# Antibody Fv variants against a MerR family regulator

The target is a MerR family transcriptional regulator from Actinomycetes.

Target sequence: MSDGYPIGDVARRLGLSVDALRYYERAGVLPPADRDAGGRRRYAEHDVHLLEVLLHLRDTGMPLAEIATFTGLVRQDPAGVPERLALLRAHREVLTARIAALTRSLGVIDGKIADYDARLTAAAGAPGAR

Starting Fv, with heavy (HC) and light (LC) chains each numbered sequentially: VH: QVQLQESGPGLVKPSETLSLTCTVSGFSISSYGWHWVRQAPGKGLEWLGVIDVKYPPLYNTPFTSRLTISVDTSKNQFSLKLSSVTAADTAVYYCARDDDDVIDHWGQGTLVTVSS VL: EIVLTQSPDFQSVTPKEKVTITCRASQSVRDNLHWYQQKPDQSPKLLIKHASELVSGIPSRFSGSGSGTDFTLTINSLEAEDAATYYCQQNLYPPYTFGQGTKLEIK

This is the structural model for those sequences.
């Protein structure tokens, strides 16, 4: 099996700092690295791939504590799958509600844009308006 | 050389907040992680938590509701606050440096007694 | 939480003898196991990091071995100054934990 990836390569791949990766490892979000003969961190491909997926959960508002729970459940596979599925379903509901709220807000903005466009057109056509 | 100095009141009344400060000499606090560890009299070592300067602290599970670890980079210090203390919180409190995920330096420790 | 169980809790030892202290983890900690020495009324002092790496300045009579769940600290020829309490510590998975300690006394 390959030695895995050095922390610098993982940082570049994910667009993160080395310090952020060490924090994610300490917080239980990134599975811990092995160390090679020189004592350097080496991350397995499947752990890096897991983190890539989990960063989408973070970006959509999942708290890091829940993400860490998700990572911990992977260690219990296959027994961890039902709880991970439940976490994802719950997060999907939250995300869906946020999309609906943003869609409503966009509708309000569109209405204001239309109103202000109409006001500008009316002002441009009015005698002595300027 | 690296020196860690704990300071704070040695006596705290039950239900009050225990507050300690660790002053770091010899290195910038921003370059390392920082632990708090305690030792009740005649007992073993108990890890309380760790902080890296730019990131939220990580706490040992029993303390998540009572413990706050924070950093003041302008003073090169980090601190501990433990609320709602009882006699069970009587201990020697150590601050310690984390270098590459190993605790490599310890302060001298300060005894805090919780007593009415 | 990973529980570290040391054996023995206490040992009375003769100078020049070989001393072995064990640490067993409740689940694998790989090589993320460190050893500390604490003399009476002193702070802990790092001896061994990553199961087997002797820290600079620590006498070569100290050595560490093991990986996964079973770890050993060895003092090859005990000296009187080695009377202390010894702790193992893991930092692979939070919360980080210490063993309960092993106290060595000189006969």

All structures and binding outcomes here come from computation, not from measurement.

## HC D52Y

HC Asp52, in CDR-H2, forms a salt bridge with target Arg26. Swapping it for tyrosine is predicted to stabilize the complex, and this variant becomes the parent sequence.

HC Tyr52 both hydrogen-bonds to Arg26 and lies against it. HC Leu58 gains contact with target Tyr23 and Ala27, although HC Asp98 loses its salt bridge to Arg26. An aromatic ring can cover arginine's flat guanidinium group, and better packing probably outweighs the lost charge pairing.

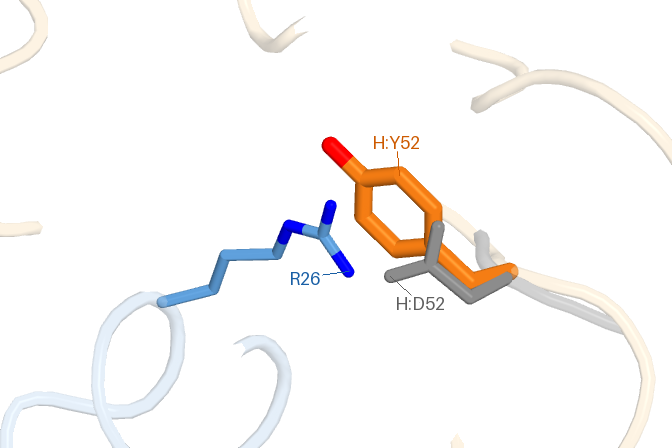
HC D52Y beside target Arg26, with the old side chain in gray, the new one in orange and the target in blue. In every panel, a dashed line is a polar contact in that particular model; the discussion ignores those that don't recur across predictions.

## LC E53L

Leucine replaces LC Glu53, a CDR-L2 residue with no lasting target contact. The predicted effect is negative, so the parent sequence stays.

LC Leu53 rests against target Gly38, but HC Asp100 loses its salt bridge to target Arg41. That loss may cost more than the new contacts return.

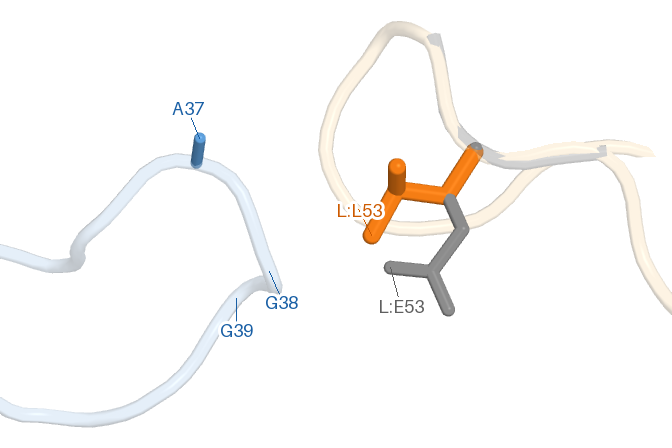
LC E53L near target Ala37, Gly38 and Gly39, with the old binder superimposed on the new pose.

## LC N91D

LC Asn91, in CDR-L3, has no consistent partner on the target. With aspartate here, the variant comes out behind in the prediction and is set aside.

LC Asp91 only grazes target Arg26, and the contacts do not explain the decline.

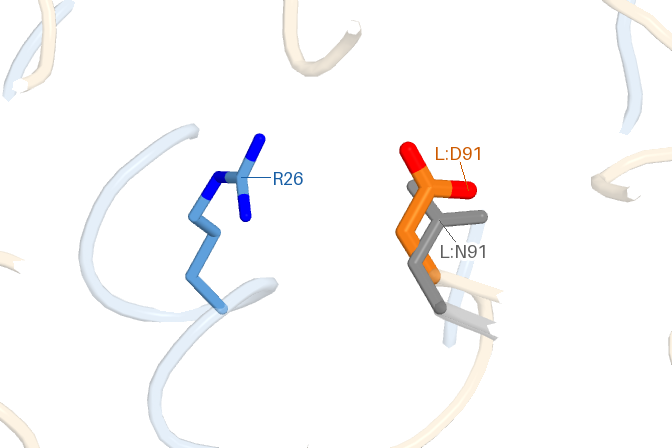
LC N91D beside target Arg26.

## HC Y52D and LC R30F

This variant returns HC Tyr52, the partner of target Arg26, to aspartate and puts phenylalanine in place of LC Arg30. That CDR-L1 arginine hydrogen-bonds to the backbone of target Pro32 and Ala33 and pairs with Asp34. Predicted affinity is much lower, and neither swap is kept.

The model finds no reliable binding arrangement. The HC swap undoes a favorable change, and phenylalanine cannot supply arginine's polar bonds, so both may contribute.

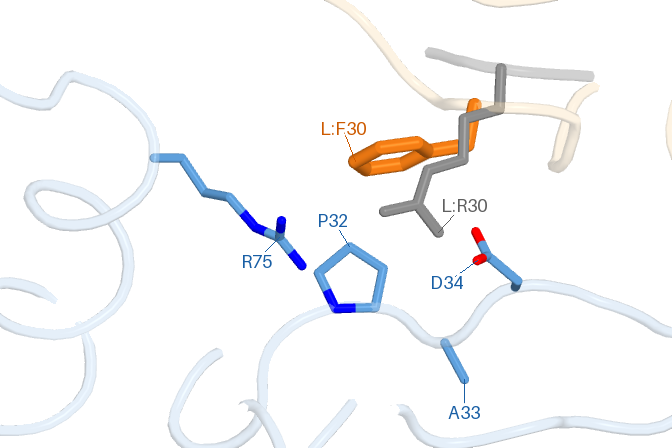
LC R30F with target Pro32, Ala33, Asp34 and Arg75.

## LC P94L

LC Pro94, in CDR-L3, sits against target Gly28. The swap to leucine has a positive predicted effect and joins HC D52Y in the parent sequence.

LC Leu94 merely brushes target Arg26, which hardly accounts for the gain. Removing proline's backbone constraint may let the loop settle more comfortably.

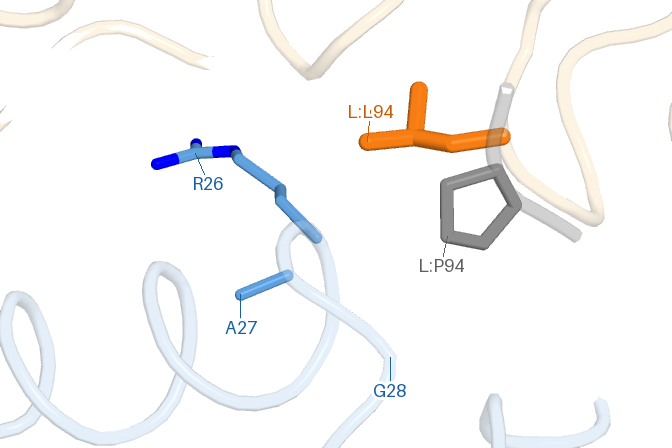
LC P94L near target Arg26, Ala27 and Gly28.

## LC R30L

Leucine replaces LC Arg30, which holds the target loop from Pro32 to Asp34. The swap is predicted to destabilize the complex, and arginine stays.

LC Leu30 makes only glancing contact with target Ala33 and Asp34. Exposed backbone carbonyls and a carboxylate suit a positively charged hydrogen-bond donor, so a hydrocarbon side chain is probably a poor match.

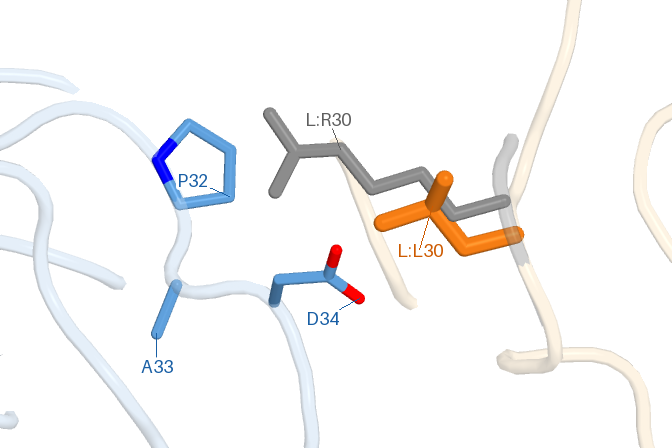
LC R30L beside target Pro32, Ala33 and Asp34.

## HC Y52W and HC L58W

Two CDR-H2 residues become tryptophan: HC Tyr52, which contacts target Arg26, and HC Leu58, which nestles against the target helix at Tyr23, Arg26 and Ala27. The variant comes out far behind in the prediction and is dropped.

Both rings reach the same target residues as before, but HC Tyr55 loses its packing against target Ala20, and HC Pro56 loses its backbone hydrogen bond to Tyr23. Extra bulk may displace the loop, though this variant alone cannot show which swap is responsible.

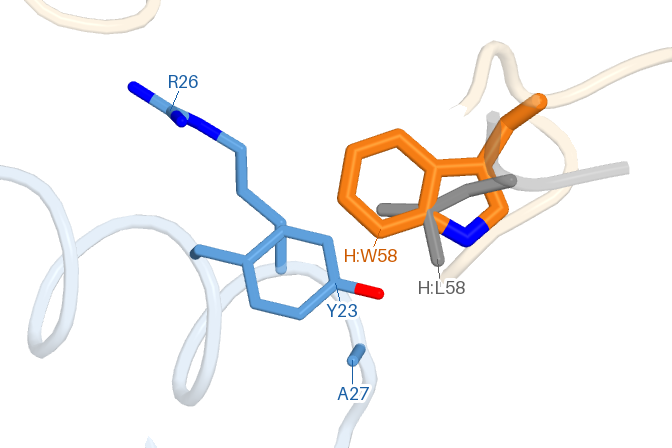
HC L58W with target Tyr23, Arg26 and Ala27.

## HC Y52V and HC L58H

The same pair around target Arg26 changes again, HC Tyr52 to valine and HC Leu58 to histidine. The predicted effect is strongly negative, leaving the parent sequence unchanged.

No trustworthy pose emerges. Valine removes an aromatic face and histidine brings polarity to a packing site, and either could weaken the modelled hold on the helix.

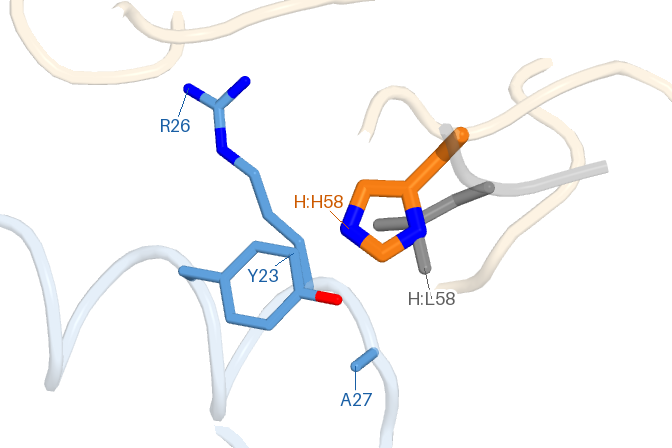
HC L58H with target Tyr23, Arg26 and Ala27.

## LC L94Y

LC Leu94, in light contact with target Arg26, becomes tyrosine. Predicted affinity is lower, so leucine remains.

LC Tyr94 packs more fully against Arg26, while the backbone hydrogen bond from HC Pro56 to target Tyr23 disappears. Accommodating the ring may shift the neighboring CDR-H2 contacts.

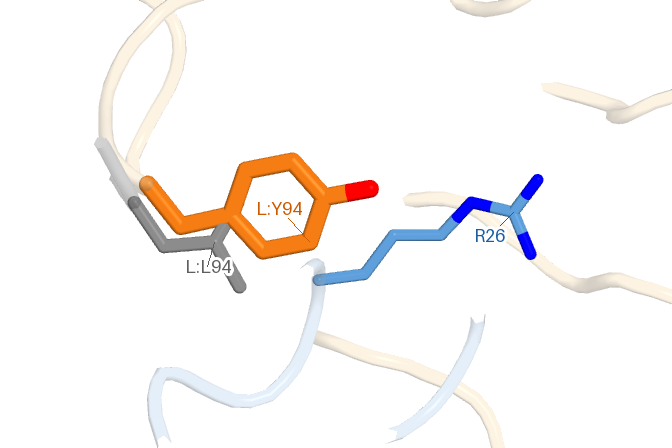
LC L94Y beside target Arg26.

## HC Y55F

HC Tyr55, in CDR-H2, lies against target Asp19, Ala20 and Tyr23 and hydrogen-bonds to the Ala20 backbone. Swapping it for phenylalanine leaves predicted affinity about the same, and the parent sequence keeps tyrosine.

HC Phe55 preserves the packing without the hydrogen bond, which suggests that the ring does most of the work.

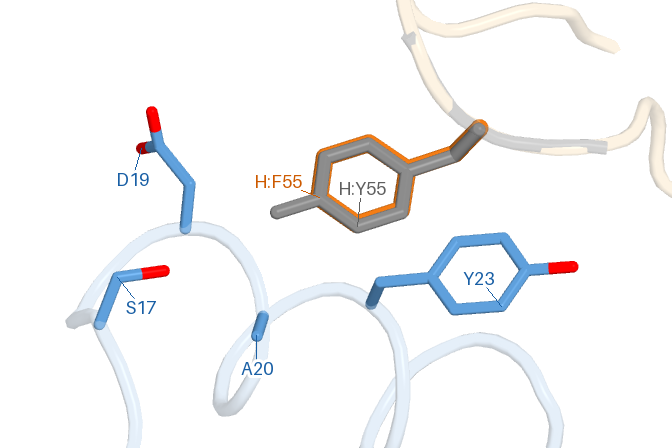
HC Y55F among target Ser17, Asp19, Ala20 and Tyr23.

## LC D31S and LC Y93K

Serine replaces LC Asp31 of CDR-L1, which skims target Arg35. Lysine replaces LC Tyr93 of CDR-L3, which leans on target Pro32 and Arg75. Together the swaps are predicted to destabilize the complex, and neither is carried forward.

LC Ser31 has no stable contact, and LC Lys93 puts a positive charge near Arg75. Repulsion and lost ring packing are plausible causes, but the serine's share cannot be separated.

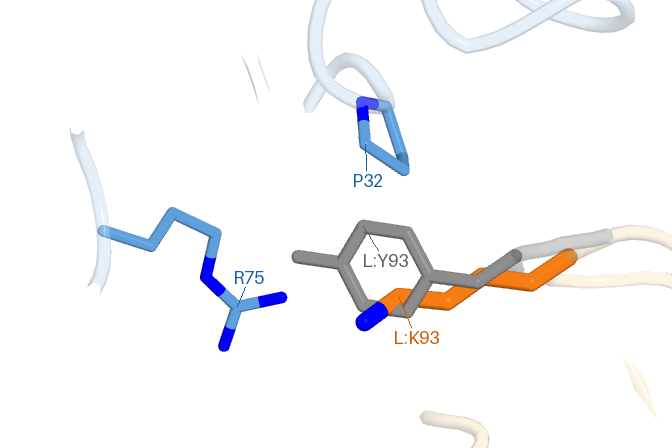
LC Y93K near target Pro32 and Arg75.

## HC Y52W

HC Tyr52, which packs against and hydrogen-bonds to target Arg26, now becomes tryptophan on its own. The variant comes out about level in the prediction, and tyrosine stays.

HC Trp52 still covers Arg26 but lacks the hydrogen bond, so an aromatic face seems to be what matters. This also points to HC L58W, alone or crowded by Trp52, as the likely problem in the double-tryptophan variant.

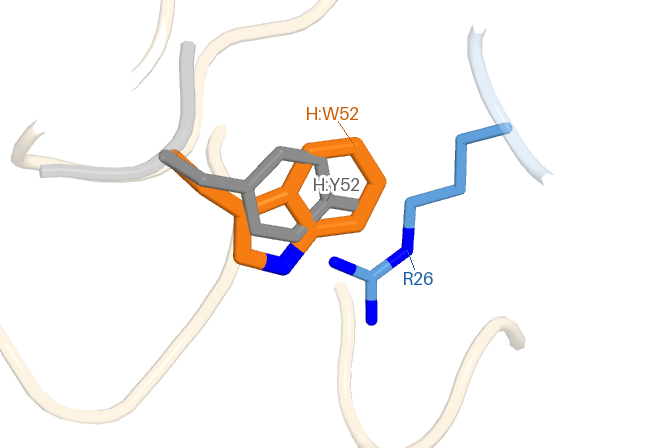
HC Y52W beside target Arg26.

## LC R30Y

Tyrosine takes the place of LC Arg30, the partner of target Pro32, Ala33 and Asp34. Predicted affinity is far lower, and the swap is discarded.

The complex cannot be modelled with confidence. Like leucine and phenylalanine, tyrosine lacks the positive charge this target loop appears to favor, and its rigid ring may also fit poorly.

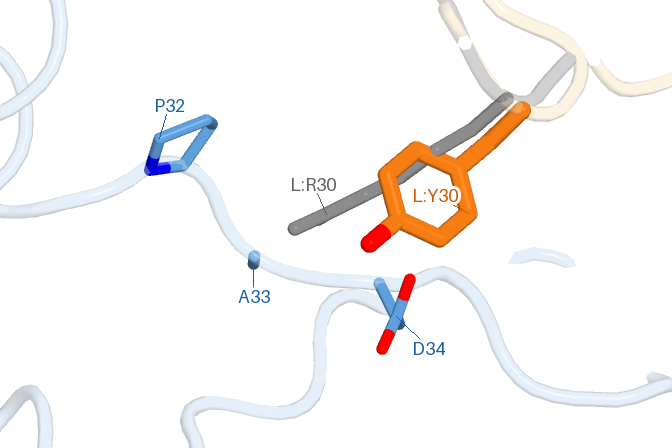
LC R30Y near target Pro32, Ala33 and Asp34, with the variant superimposed on the earlier design's pose.

## LC E53L and LC N91D

Neither LC Glu53 nor LC Asn91 has a steady target partner, and this variant combines their swaps to leucine and aspartate. It comes out ahead in the prediction and becomes the parent sequence.

LC Leu53 meets target Gly38, and LC Asp91 makes a backbone hydrogen bond with Arg26. LC Gln27 gains a hydrogen bond to target Arg75, HC Asp101 trades target Arg22 for Arg35, and HC Tyr52 loses its hydrogen bond to Arg26 but reaches Tyr23.

Each swap was unfavorable alone, so together they may allow a slightly different seating. However, the single swaps were made before LC P94L, and that background could also matter.

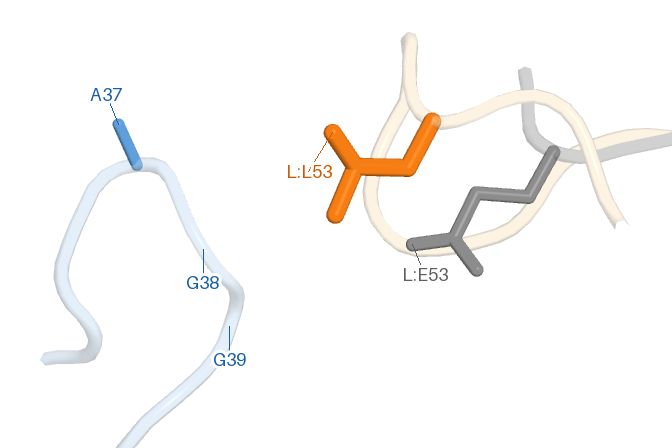
LC E53L beside target Ala37, Gly38 and Gly39.

## HC L58Y

HC Leu58, tucked against target Tyr23, Arg26 and Ala27, becomes tyrosine. This is predicted to destabilize the complex greatly, so leucine is retained.

There is no dependable pose to inspect. Every variant with a ring at this position fares much worse, which suggests that the site suits a compact aliphatic side chain.

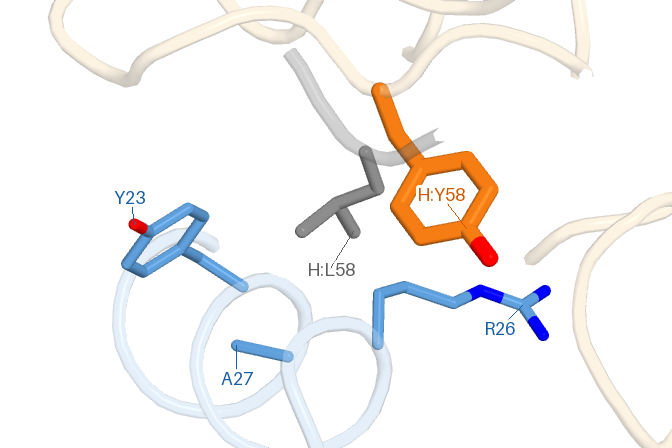
HC L58Y with target Tyr23, Arg26 and Ala27.

## HC D52Y with LC E53L, N91D and P94L

The best design overall carries these four swaps. It comes out far ahead of the start in the prediction, with moderate confidence in its modelled interface.

Final sequence: VH: QVQLQESGPGLVKPSETLSLTCTVSGFSISSYGWHWVRQAPGKGLEWLGVIYVKYPPLYNTPFTSRLTISVDTSKNQFSLKLSSVTAADTAVYYCARDDDDVIDHWGQGTLVTVSS VL: EIVLTQSPDFQSVTPKEKVTITCRASQSVRDNLHWYQQKPDQSPKLLIKHASLLVSGIPSRFSGSGSGTDFTLTINSLEAEDAATYYCQQDLYLPYTFGQGTKLEIK

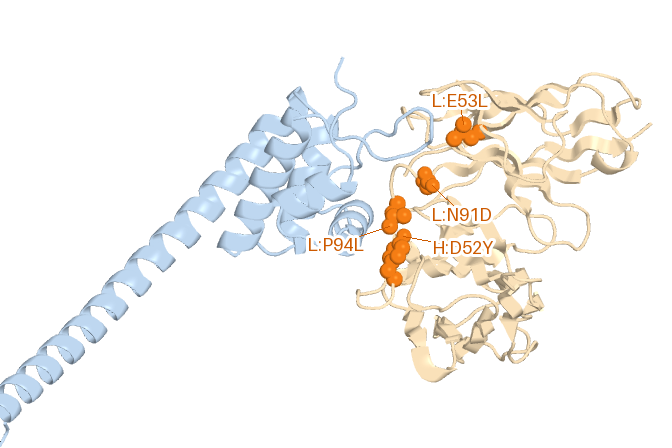
The whole final complex, with the target in pale blue, the binder in pale orange and the side chains that differ from the start as orange spheres.

## What this target wants from a binder

The predictions favor close packing on the target helix around Tyr23 and Arg26. That means aromatic rings at HC 52 (tyrosine or tryptophan) and HC 55 (tyrosine or phenylalanine), whose hydrogen bonds appear dispensable, together with leucine at HC 58.

They also favor complementary charge. LC Arg30 suits target Asp34 and the adjacent backbone, while HC Asp100 and Asp101 in CDR-H3, neither of which was varied, engage the cluster of target Arg22, Arg26, Arg35 and Arg41. Tyrosine at LC 93 and leucine at LC 94 are the preferred residues among those tried. LC Leu53 and Asp91 are favored only as a pair, tested alongside Leu94.

The predictions argue against uncharged replacements for LC Arg30, rings at HC 58, aspartate at HC 52, tyrosine at LC 94 and, less certainly, a positive charge facing target Arg75.